Reading mutations in a minibinder against KdsC

A methionine on a strand of the target sits at the centre of this site, offering a binder both its backbone for hydrogen bonds and its nonpolar side chain for packing. The target is 3-deoxy-D-manno-octulosonate 8-phosphate phosphatase KdsC, from Acidobacteriota, and the binder is a 63-residue minibinder. All structures and outcomes here are computed predictions, untested by experiment.

Target sequence: MDLETRARQIKVVATDVDGVLTDGRLHYPVEGGLHCKAFHVRDGAAIKWLQTQSIPVAFITGLSSASVSQRAQDLEITDCFMGIRDKTKSIEDLLHKYQCTWENIAYLGDDLQDLPVLQRVGLAACPADACAEVRSNVHQVFPELGGSGVLRTLAELILKAQGSWDTVVKRYDVKA

Starting binder: MRVTEKTLREMADILDRLYAPVYLRVEKIEQSDTDPAQFKVLSRNVRTGKTTQWYFYFYEFVQ

Modelled complex:
Amino acid sequence: MDLETRARQIKVVATDVDGVLTDGRLHYPVEGGLHCKAFHVRDGAAIKWLQTQSIPVAFITGLSSASVSQRAQDLEITDCFMGIRDKTKSIEDLLHKYQCTWENIAYLGDDLQDLPVLQRVGLAACPADACAEVRSNVHQVFPELGGSGVLRTLAELILKAQGSWDTVVKRYDVKA
Amino acid sequence: MRVTEKTLREMADILDRLYAPVYLRVEKIEQSDTDPAQFKVLSRNVRTGKTTQWYFYFYEFVQ
Repeated sequence: MDLETRARQIKVVATDVDGVLTDGRLHYPVEGGLHCKAFHVRDGAAIKWLQTQSIPVAFITGLSSASVSQRAQDLEITDCFMGIRDKTKSIEDLLHKYQCTWENIAYLGDDLQDLPVLQRVGLAACPADACAEVRSNVHQVFPELGGSGVLRTLAELILKAQGSWDTVVKRYDVKA
Repeated sequence: MRVTEKTLREMADILDRLYAPVYLRVEKIEQSDTDPAQFKVLSRNVRTGKTTQWYFYFYEFVQ
């Protein structure tokens, strides 16, 4: 099954956070407390575009972080799963909520904890700096590094494959 | 392995302290019926008034 055919059947996008939406660095405050994360604005725009086309976006992370909660709130993401050990459980919740199958899920991951999900989803992808085991077990390795807009690239692939990209671009008075 | 109401209040207190610097306050916390480690959390940003629901996993309170 080719990449375009996989992208055409996607109904939900789910993503890891650290090393995908961020560069994987944790920034600790000098006084202690919650670490900060740097998110890419192009990923934020892409998430909103997917949402306008009725494709929900979910965050699935093994860490609990106020930065992730804040980002999810800013982007109106309600499917945010934090502190999870087995990420397949969160995907199963999405399958039930959205009445879909594993083939309808696109997932971005970068490290070993993502492999159980990446090996089952309909479109598995990773950033260029994902670990070797992930890069060898996905349908697509994107050229962007984690934190450098990789979700945007996945979103464009999906929206183009589904014929929705022209609608998105039209909002900005650009000829498709 | 249903947690008690006291334990739910303890979880809410932990989250409130953890997220206080970003102005998030727990309004409601419910344990999942099917995964005893999963908790559905309604939080409010006290600066903007916006709320949302998220899923947190707490393994230490159920074992």

The binder's third strand pairs with the target strand running from Cys80 to Met82, while its first helix and the following loop lie against target Leu34, Ser65, Ala66 and Gln70. Every mutation is in the binder. Each mutant is made from the running best and compared with it, beginning with the starting design.

How does binding shift, if at all, with p.Gln38Glu and p.Tyr57Thr together?

Prediction: It shifts downward. On the binder's second strand, Gln38 hydrogen-bonds to target Asp93. On the third, Tyr57 lies against target Phe81, Gly83 and Ile84 and pairs its backbone with target Met82. The mutant cannot be placed reliably. Glutamate may repel the aspartate, and threonine may cover too little surface, but the two effects cannot be separated.

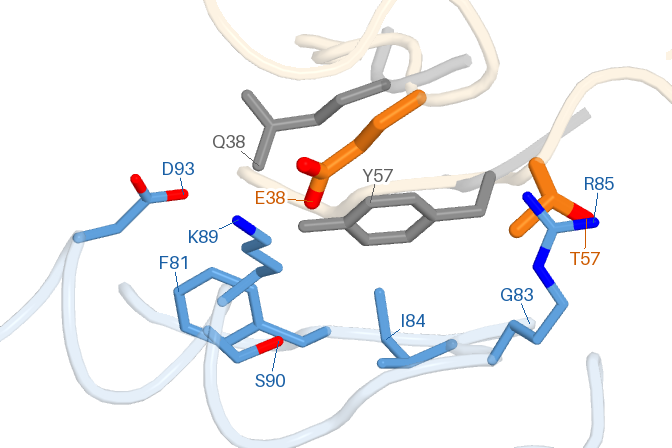
The p.Gln38Glu and p.Tyr57Thr sites with target Phe81, Gly83, Ile84 and Asp93, showing old side chains in gray, new ones in orange and target residues in blue. Here and below, any dashes link polar atoms that lie close in one sampled model; a bond that most other predictions lack is treated as absent in the text.

What is your verdict on p.Tyr59Thr: a help, a hindrance, or neither?

Prediction: A hindrance. Binder Tyr59, in the loop after the third strand, rests on target Arg85 and hydrogen-bonds to its backbone. The mutant's position is uncertain, but threonine is probably too short to do both jobs.

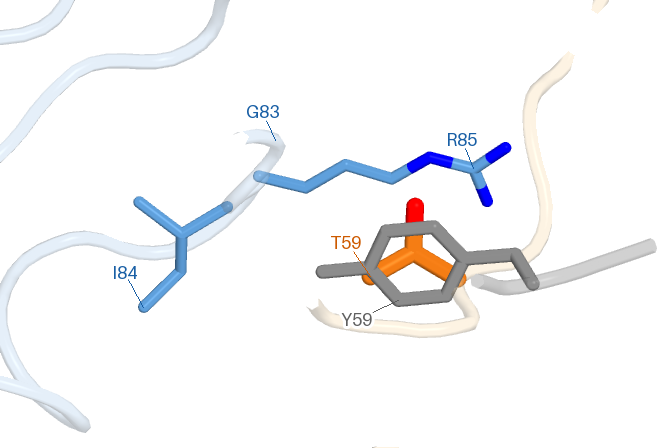
The p.Tyr59Thr mutant laid onto the earlier design's pose, with target Gly83, Ile84 and Arg85.

Rate p.Gln53Arg with p.Tyr59Leu: helps, hurts, or neutral?

Prediction: Hurts. Binder Gln53, on the third strand, only grazes target Thr78, whereas Tyr59 has a fuller contact with target Arg85. No dependable arrangement emerges for the mutant. Leucine's side chain cannot hydrogen-bond, which makes it a suspect, though the new arginine may share the blame.

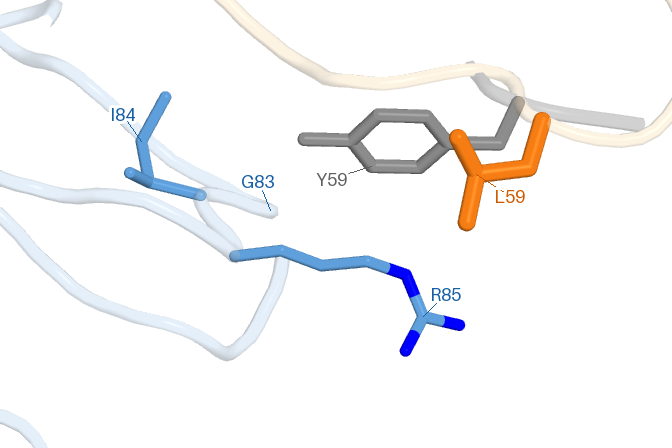
The p.Tyr59Leu site with target Gly83, Ile84 and Arg85.

Which way, if any, does p.Tyr19Arg move binding?

Prediction: Downward. Tyr19, on the binder's first helix, covers target Ser65 and Ala66. Where arginine would sit is unresolved. These small, uncharged residues offer nothing to balance its charge, so a less polar side chain plausibly suits them better.

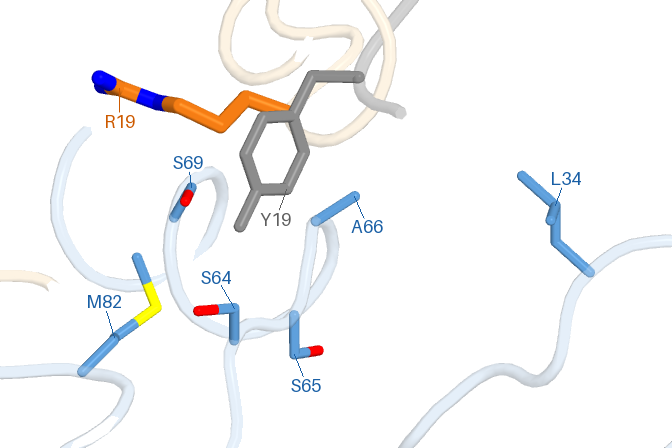
The p.Tyr19Arg site with target Ser65, Ala66, Ser69 and Met82.

Is p.Gln38Arg a help, a hindrance, or neither?

Prediction: A hindrance. Binder Gln38 hydrogen-bonds to target Asp93, so arginine might seem set for a salt bridge, yet the model finds no convincing placement for the mutant. Length and geometry may matter more here than opposite charges.

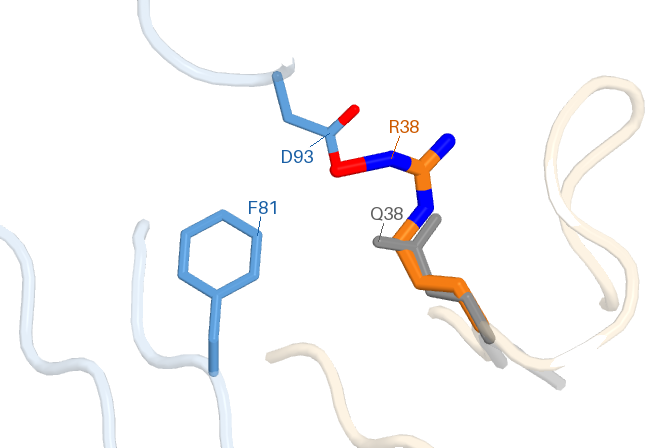
The p.Gln38Arg site with target Phe81 and Asp93.

How would you rate p.Tyr59Gln: helps, hurts, or neutral?

Prediction: Hurts. Glutamine could in principle replace the tyrosine's hydrogen bond to the backbone of target Arg85, but its contacts cannot be read with confidence. A flexible amide is probably a poor substitute for a flat ring that holds a polar group in place.

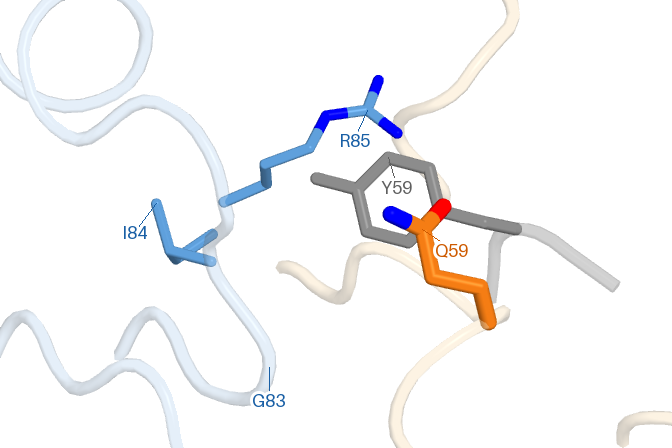
The p.Tyr59Gln site with target Gly83, Ile84 and Arg85.

Does binding shift with p.Phe56Gln, and in which direction?

Prediction: It shifts upward. Phe56, on the binder's third strand, leans on target Met82, while glutamine instead hydrogen-bonds to target Ser64. With a hydroxyl within reach, this position seems to gain more from a polar partner than from an aromatic ring. The mutant becomes the running best.

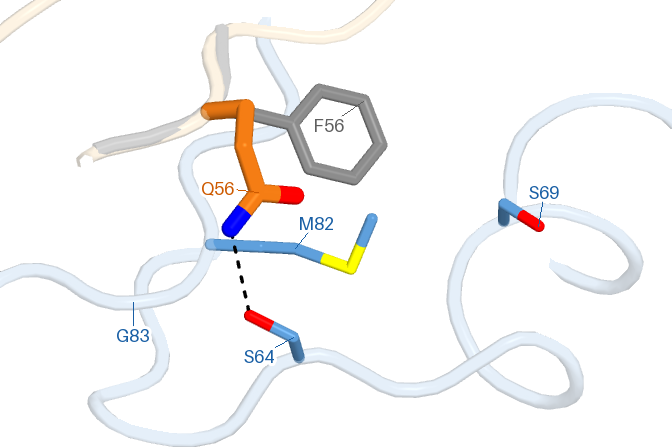
The p.Phe56Gln site with target Ser64, Ser69, Met82 and Gly83.

What is the verdict on p.Tyr59Ile: help, hindrance, or neither?

Prediction: A large hindrance. The tyrosine's contacts with target Arg85 give way to an uncertain fit. Isoleucine is nonpolar and branches near the backbone, so it likely supplies neither the reach nor the hydrogen bond.

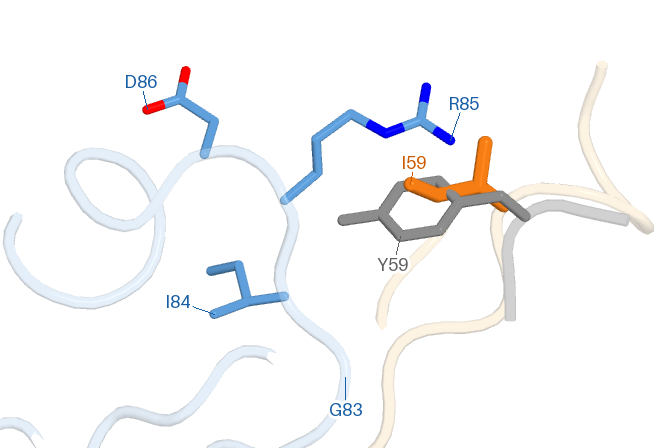
The p.Tyr59Ile site with target Gly83, Ile84, Arg85 and Asp86.

Rate p.Leu18Val with p.Tyr55Trp: helps, hurts, or neutral?

Prediction: Hurts badly. Leu18, on the binder's first helix, touches target Leu34. Tyr55, on the third strand, lies against target Phe81 and pairs its backbone with target Cys80 and Met82. The mutant has no trustworthy placement. Tryptophan may crowd the paired strands, or valine may unsettle the helix, and neither is tested alone.

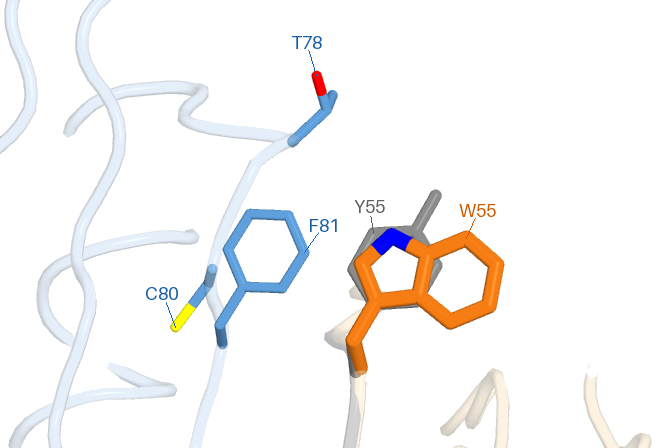
The p.Tyr55Trp site with target Thr78, Cys80 and Phe81.

How does binding respond, if at all, to p.Gln53Asn?

Prediction: It stays about the same. In the running best, binder Gln53 hydrogen-bonds to the backbone of target Thr78, and the shorter asparagine merely brushes target Cys80. That bond therefore appears to contribute little. The mutation is not kept.

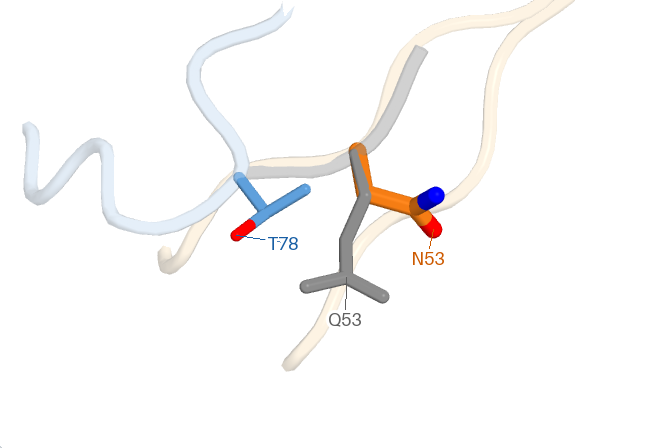
The p.Gln53Asn site with target Thr78.

Are p.Leu18Lys and p.Thr51Phe together a help, a hindrance, or neither?

Prediction: Neither, really. Binder position 18 trades target Leu34 for target Ser64. Position 51, on the third strand, goes from skimming target Gln73 to bonding with it through the binder's backbone, and binder Thr52 gains contact with target Ser69. These changes may each be minor or may cancel out. Neither mutation is carried forward.

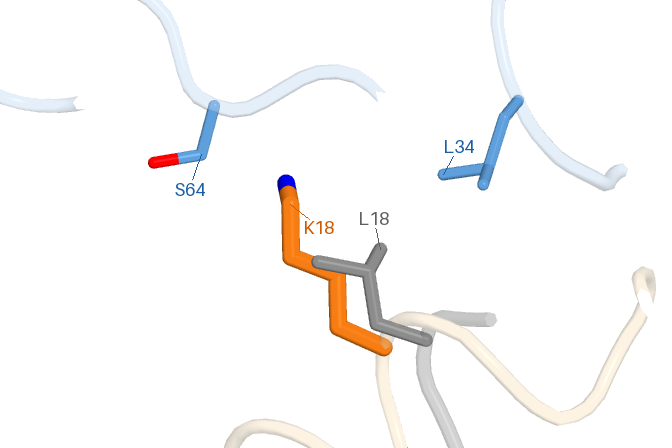
The p.Leu18Lys site with target Leu34 and Ser64.

Does p.Tyr57Arg help, hurt, or leave binding alone?

Prediction: It hurts greatly. Binder Tyr57 spreads over target Phe81, Gly83 and Ile84, and with arginine the complex is no longer well defined. That largely nonpolar patch, left open by the glycine, probably suits a ring better than a flexible, charged chain.

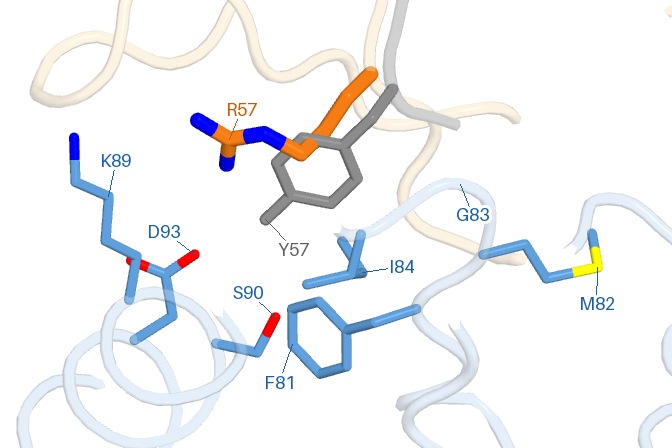
The p.Tyr57Arg site with target Phe81, Gly83, Ile84 and Asp93.

Can you tell how binding shifts, if at all, with p.Lys50Leu?

Prediction: It shifts downward. Lys50, on the binder's third strand, makes only glancing contact with target Gln73 in the running best, and the mutant's placement is unclear. The contacts do not explain this loss.

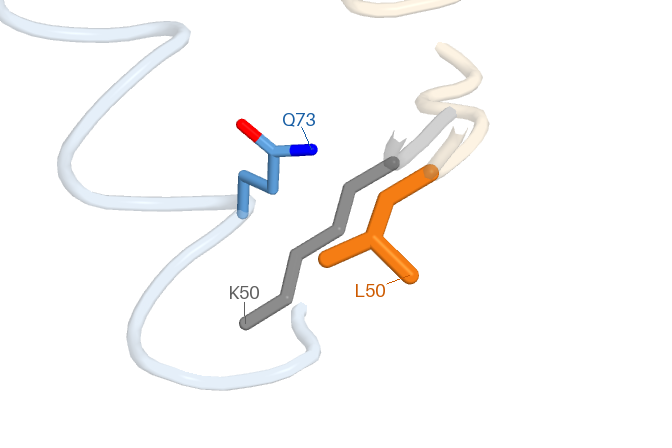
The p.Lys50Leu site with target Gln73.

Would you call p.Thr52Phe a help, a hindrance, or neither?

Prediction: A help. Thr52, on the binder's third strand, rests on target Gln73, whereas phenylalanine spans Ser69, Ala72 and Gln73 of the target helix. The ring likely fills space that threonine leaves open. Elsewhere, binder Tyr19 gains target Ser69 and binder Leu24 gains target Gln73, while binder Leu18 leaves target Leu34. This mutant becomes the running best, with p.Phe56Gln retained.

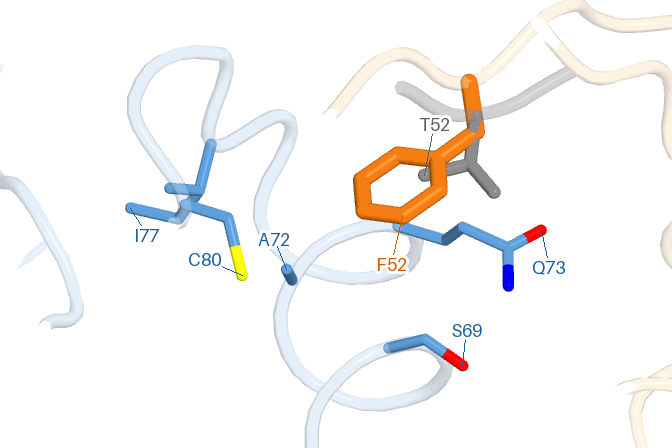
The p.Thr52Phe site with target Ser69, Ala72, Gln73 and Cys80.

Rate p.Tyr59Phe: helps, hurts, or neutral?

Prediction: Hurts badly. Only a hydroxyl is removed, yet the model cannot settle on a fit. This suggests that the hydrogen bond to the backbone of target Arg85 matters. Since threonine and glutamine also fall short, the position seems to need a polar group held just where tyrosine's ring puts it.

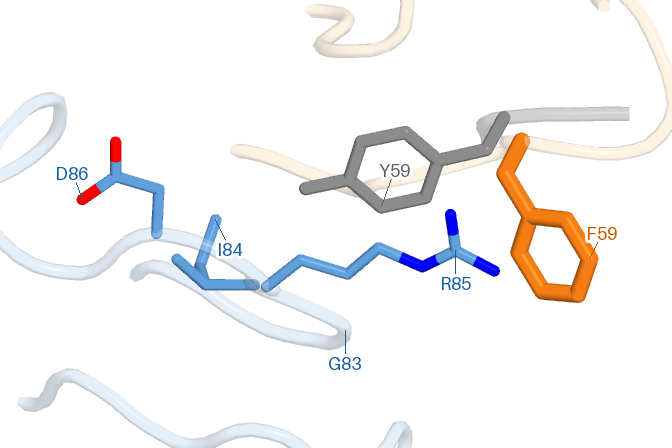
The p.Tyr59Phe site with target Gly83, Ile84, Arg85 and Asp86.

What shift in binding, if any, follows p.Val22Met?

Prediction: A steep fall. In the loop after the binder's first helix, valine and methionine both contact target Ala66 and Gln70, but binder Leu24 loses its contact with target Gln73. The longer chain may nudge its neighbours away, although so modest a change hardly accounts for the size of the drop.

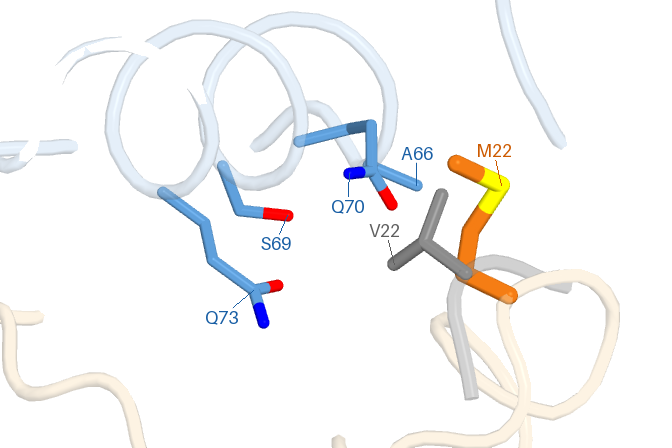
The p.Val22Met site with target Ala66, Ser69, Gln70 and Gln73.

What is your verdict on p.Tyr57Glu: a help, a hindrance, or neither?

Prediction: A severe hindrance. Glutamate still touches target Ile84 but gives up target Phe81 and Gly83, along with the backbone pairing to target Met82. It hydrogen-bonds to the backbone of target Arg85, while binder Tyr59 loses its own bond there. Binder Tyr19 gains a bond to the backbone of target Ser65, and binder Asp35 forms a salt bridge with target Lys89. These polar gains apparently cannot replace the ring's packing and the strand pairing.

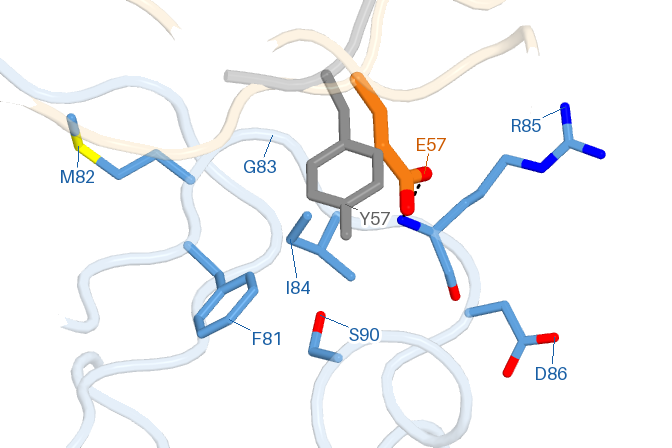
The p.Tyr57Glu site with target Phe81, Met82, Gly83, Ile84 and Arg85.

How would you rate p.Tyr19Met with p.Tyr55Lys: helps, hurts, or neutral?

Prediction: Helps greatly. Binder Met19 covers target Ser65, Ala66, Ser69 and Met82, just as the tyrosine does. Binder Lys55 keeps the backbone pairing with target Cys80 and Met82 and the contact with target Phe81, and adds a salt bridge to target Asp93. Binder Gln56 also comes to rest on target Met82. Lysine's hydrocarbon stem and charged tip plausibly suit a ring beside an acid, and methionine may mould better to its patch, but neither mutation can be credited alone. Both are carried forward.

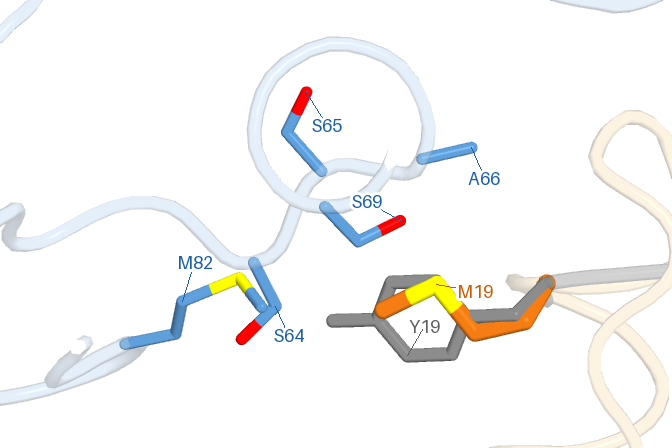
The p.Tyr19Met site with target Ser65, Ala66, Ser69 and Met82.

The best design overall combines p.Tyr19Met, p.Thr52Phe, p.Tyr55Lys and p.Phe56Gln. It is predicted to bind far better than the start, and its interface is modelled with confidence.

Final binder: MRVTEKTLREMADILDRLMAPVYLRVEKIEQSDTDPAQFKVLSRNVRTGKTFQWKQYFYEFVQ

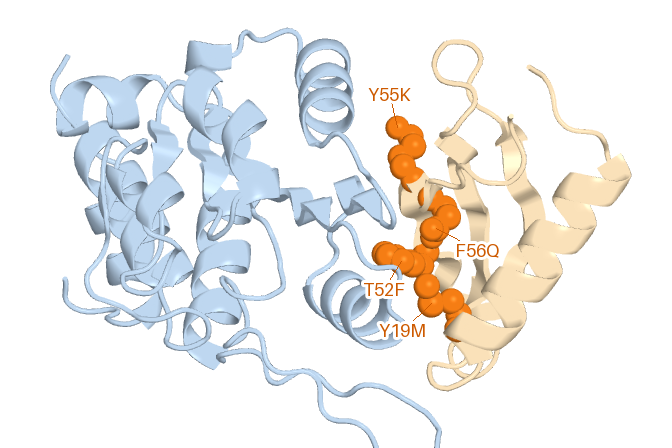
The whole final complex, with the target in pale blue, the binder in pale orange and side chains that differ from the start as orange spheres.

The predictions favor a binder whose third strand pairs with target Cys80 and Met82 through the backbone of positions 55 and 57. They favor tyrosine at binder position 57, over target Phe81, Gly83 and Ile84, and tyrosine at 59, where it reaches the backbone of target Arg85. Binder position 52 does better with an aromatic ring against the target helix, and 56 with an amide that can meet target Ser64. Binder Trp54 lies on target Cys80 and Met82, though no mutant tests it.

Around that strand, the predictions favor methionine at binder position 19 together with lysine at 55, the first on the uncharged patch by target Ala66 and the second beside target Phe81 and Asp93. They also favor keeping the binder's compact Val22, neutral Gln38 and, for unclear reasons, Lys50. They weigh against a charged side chain at binder position 57, any tested replacement at 59, arginine at 19 or 38, and methionine at 22.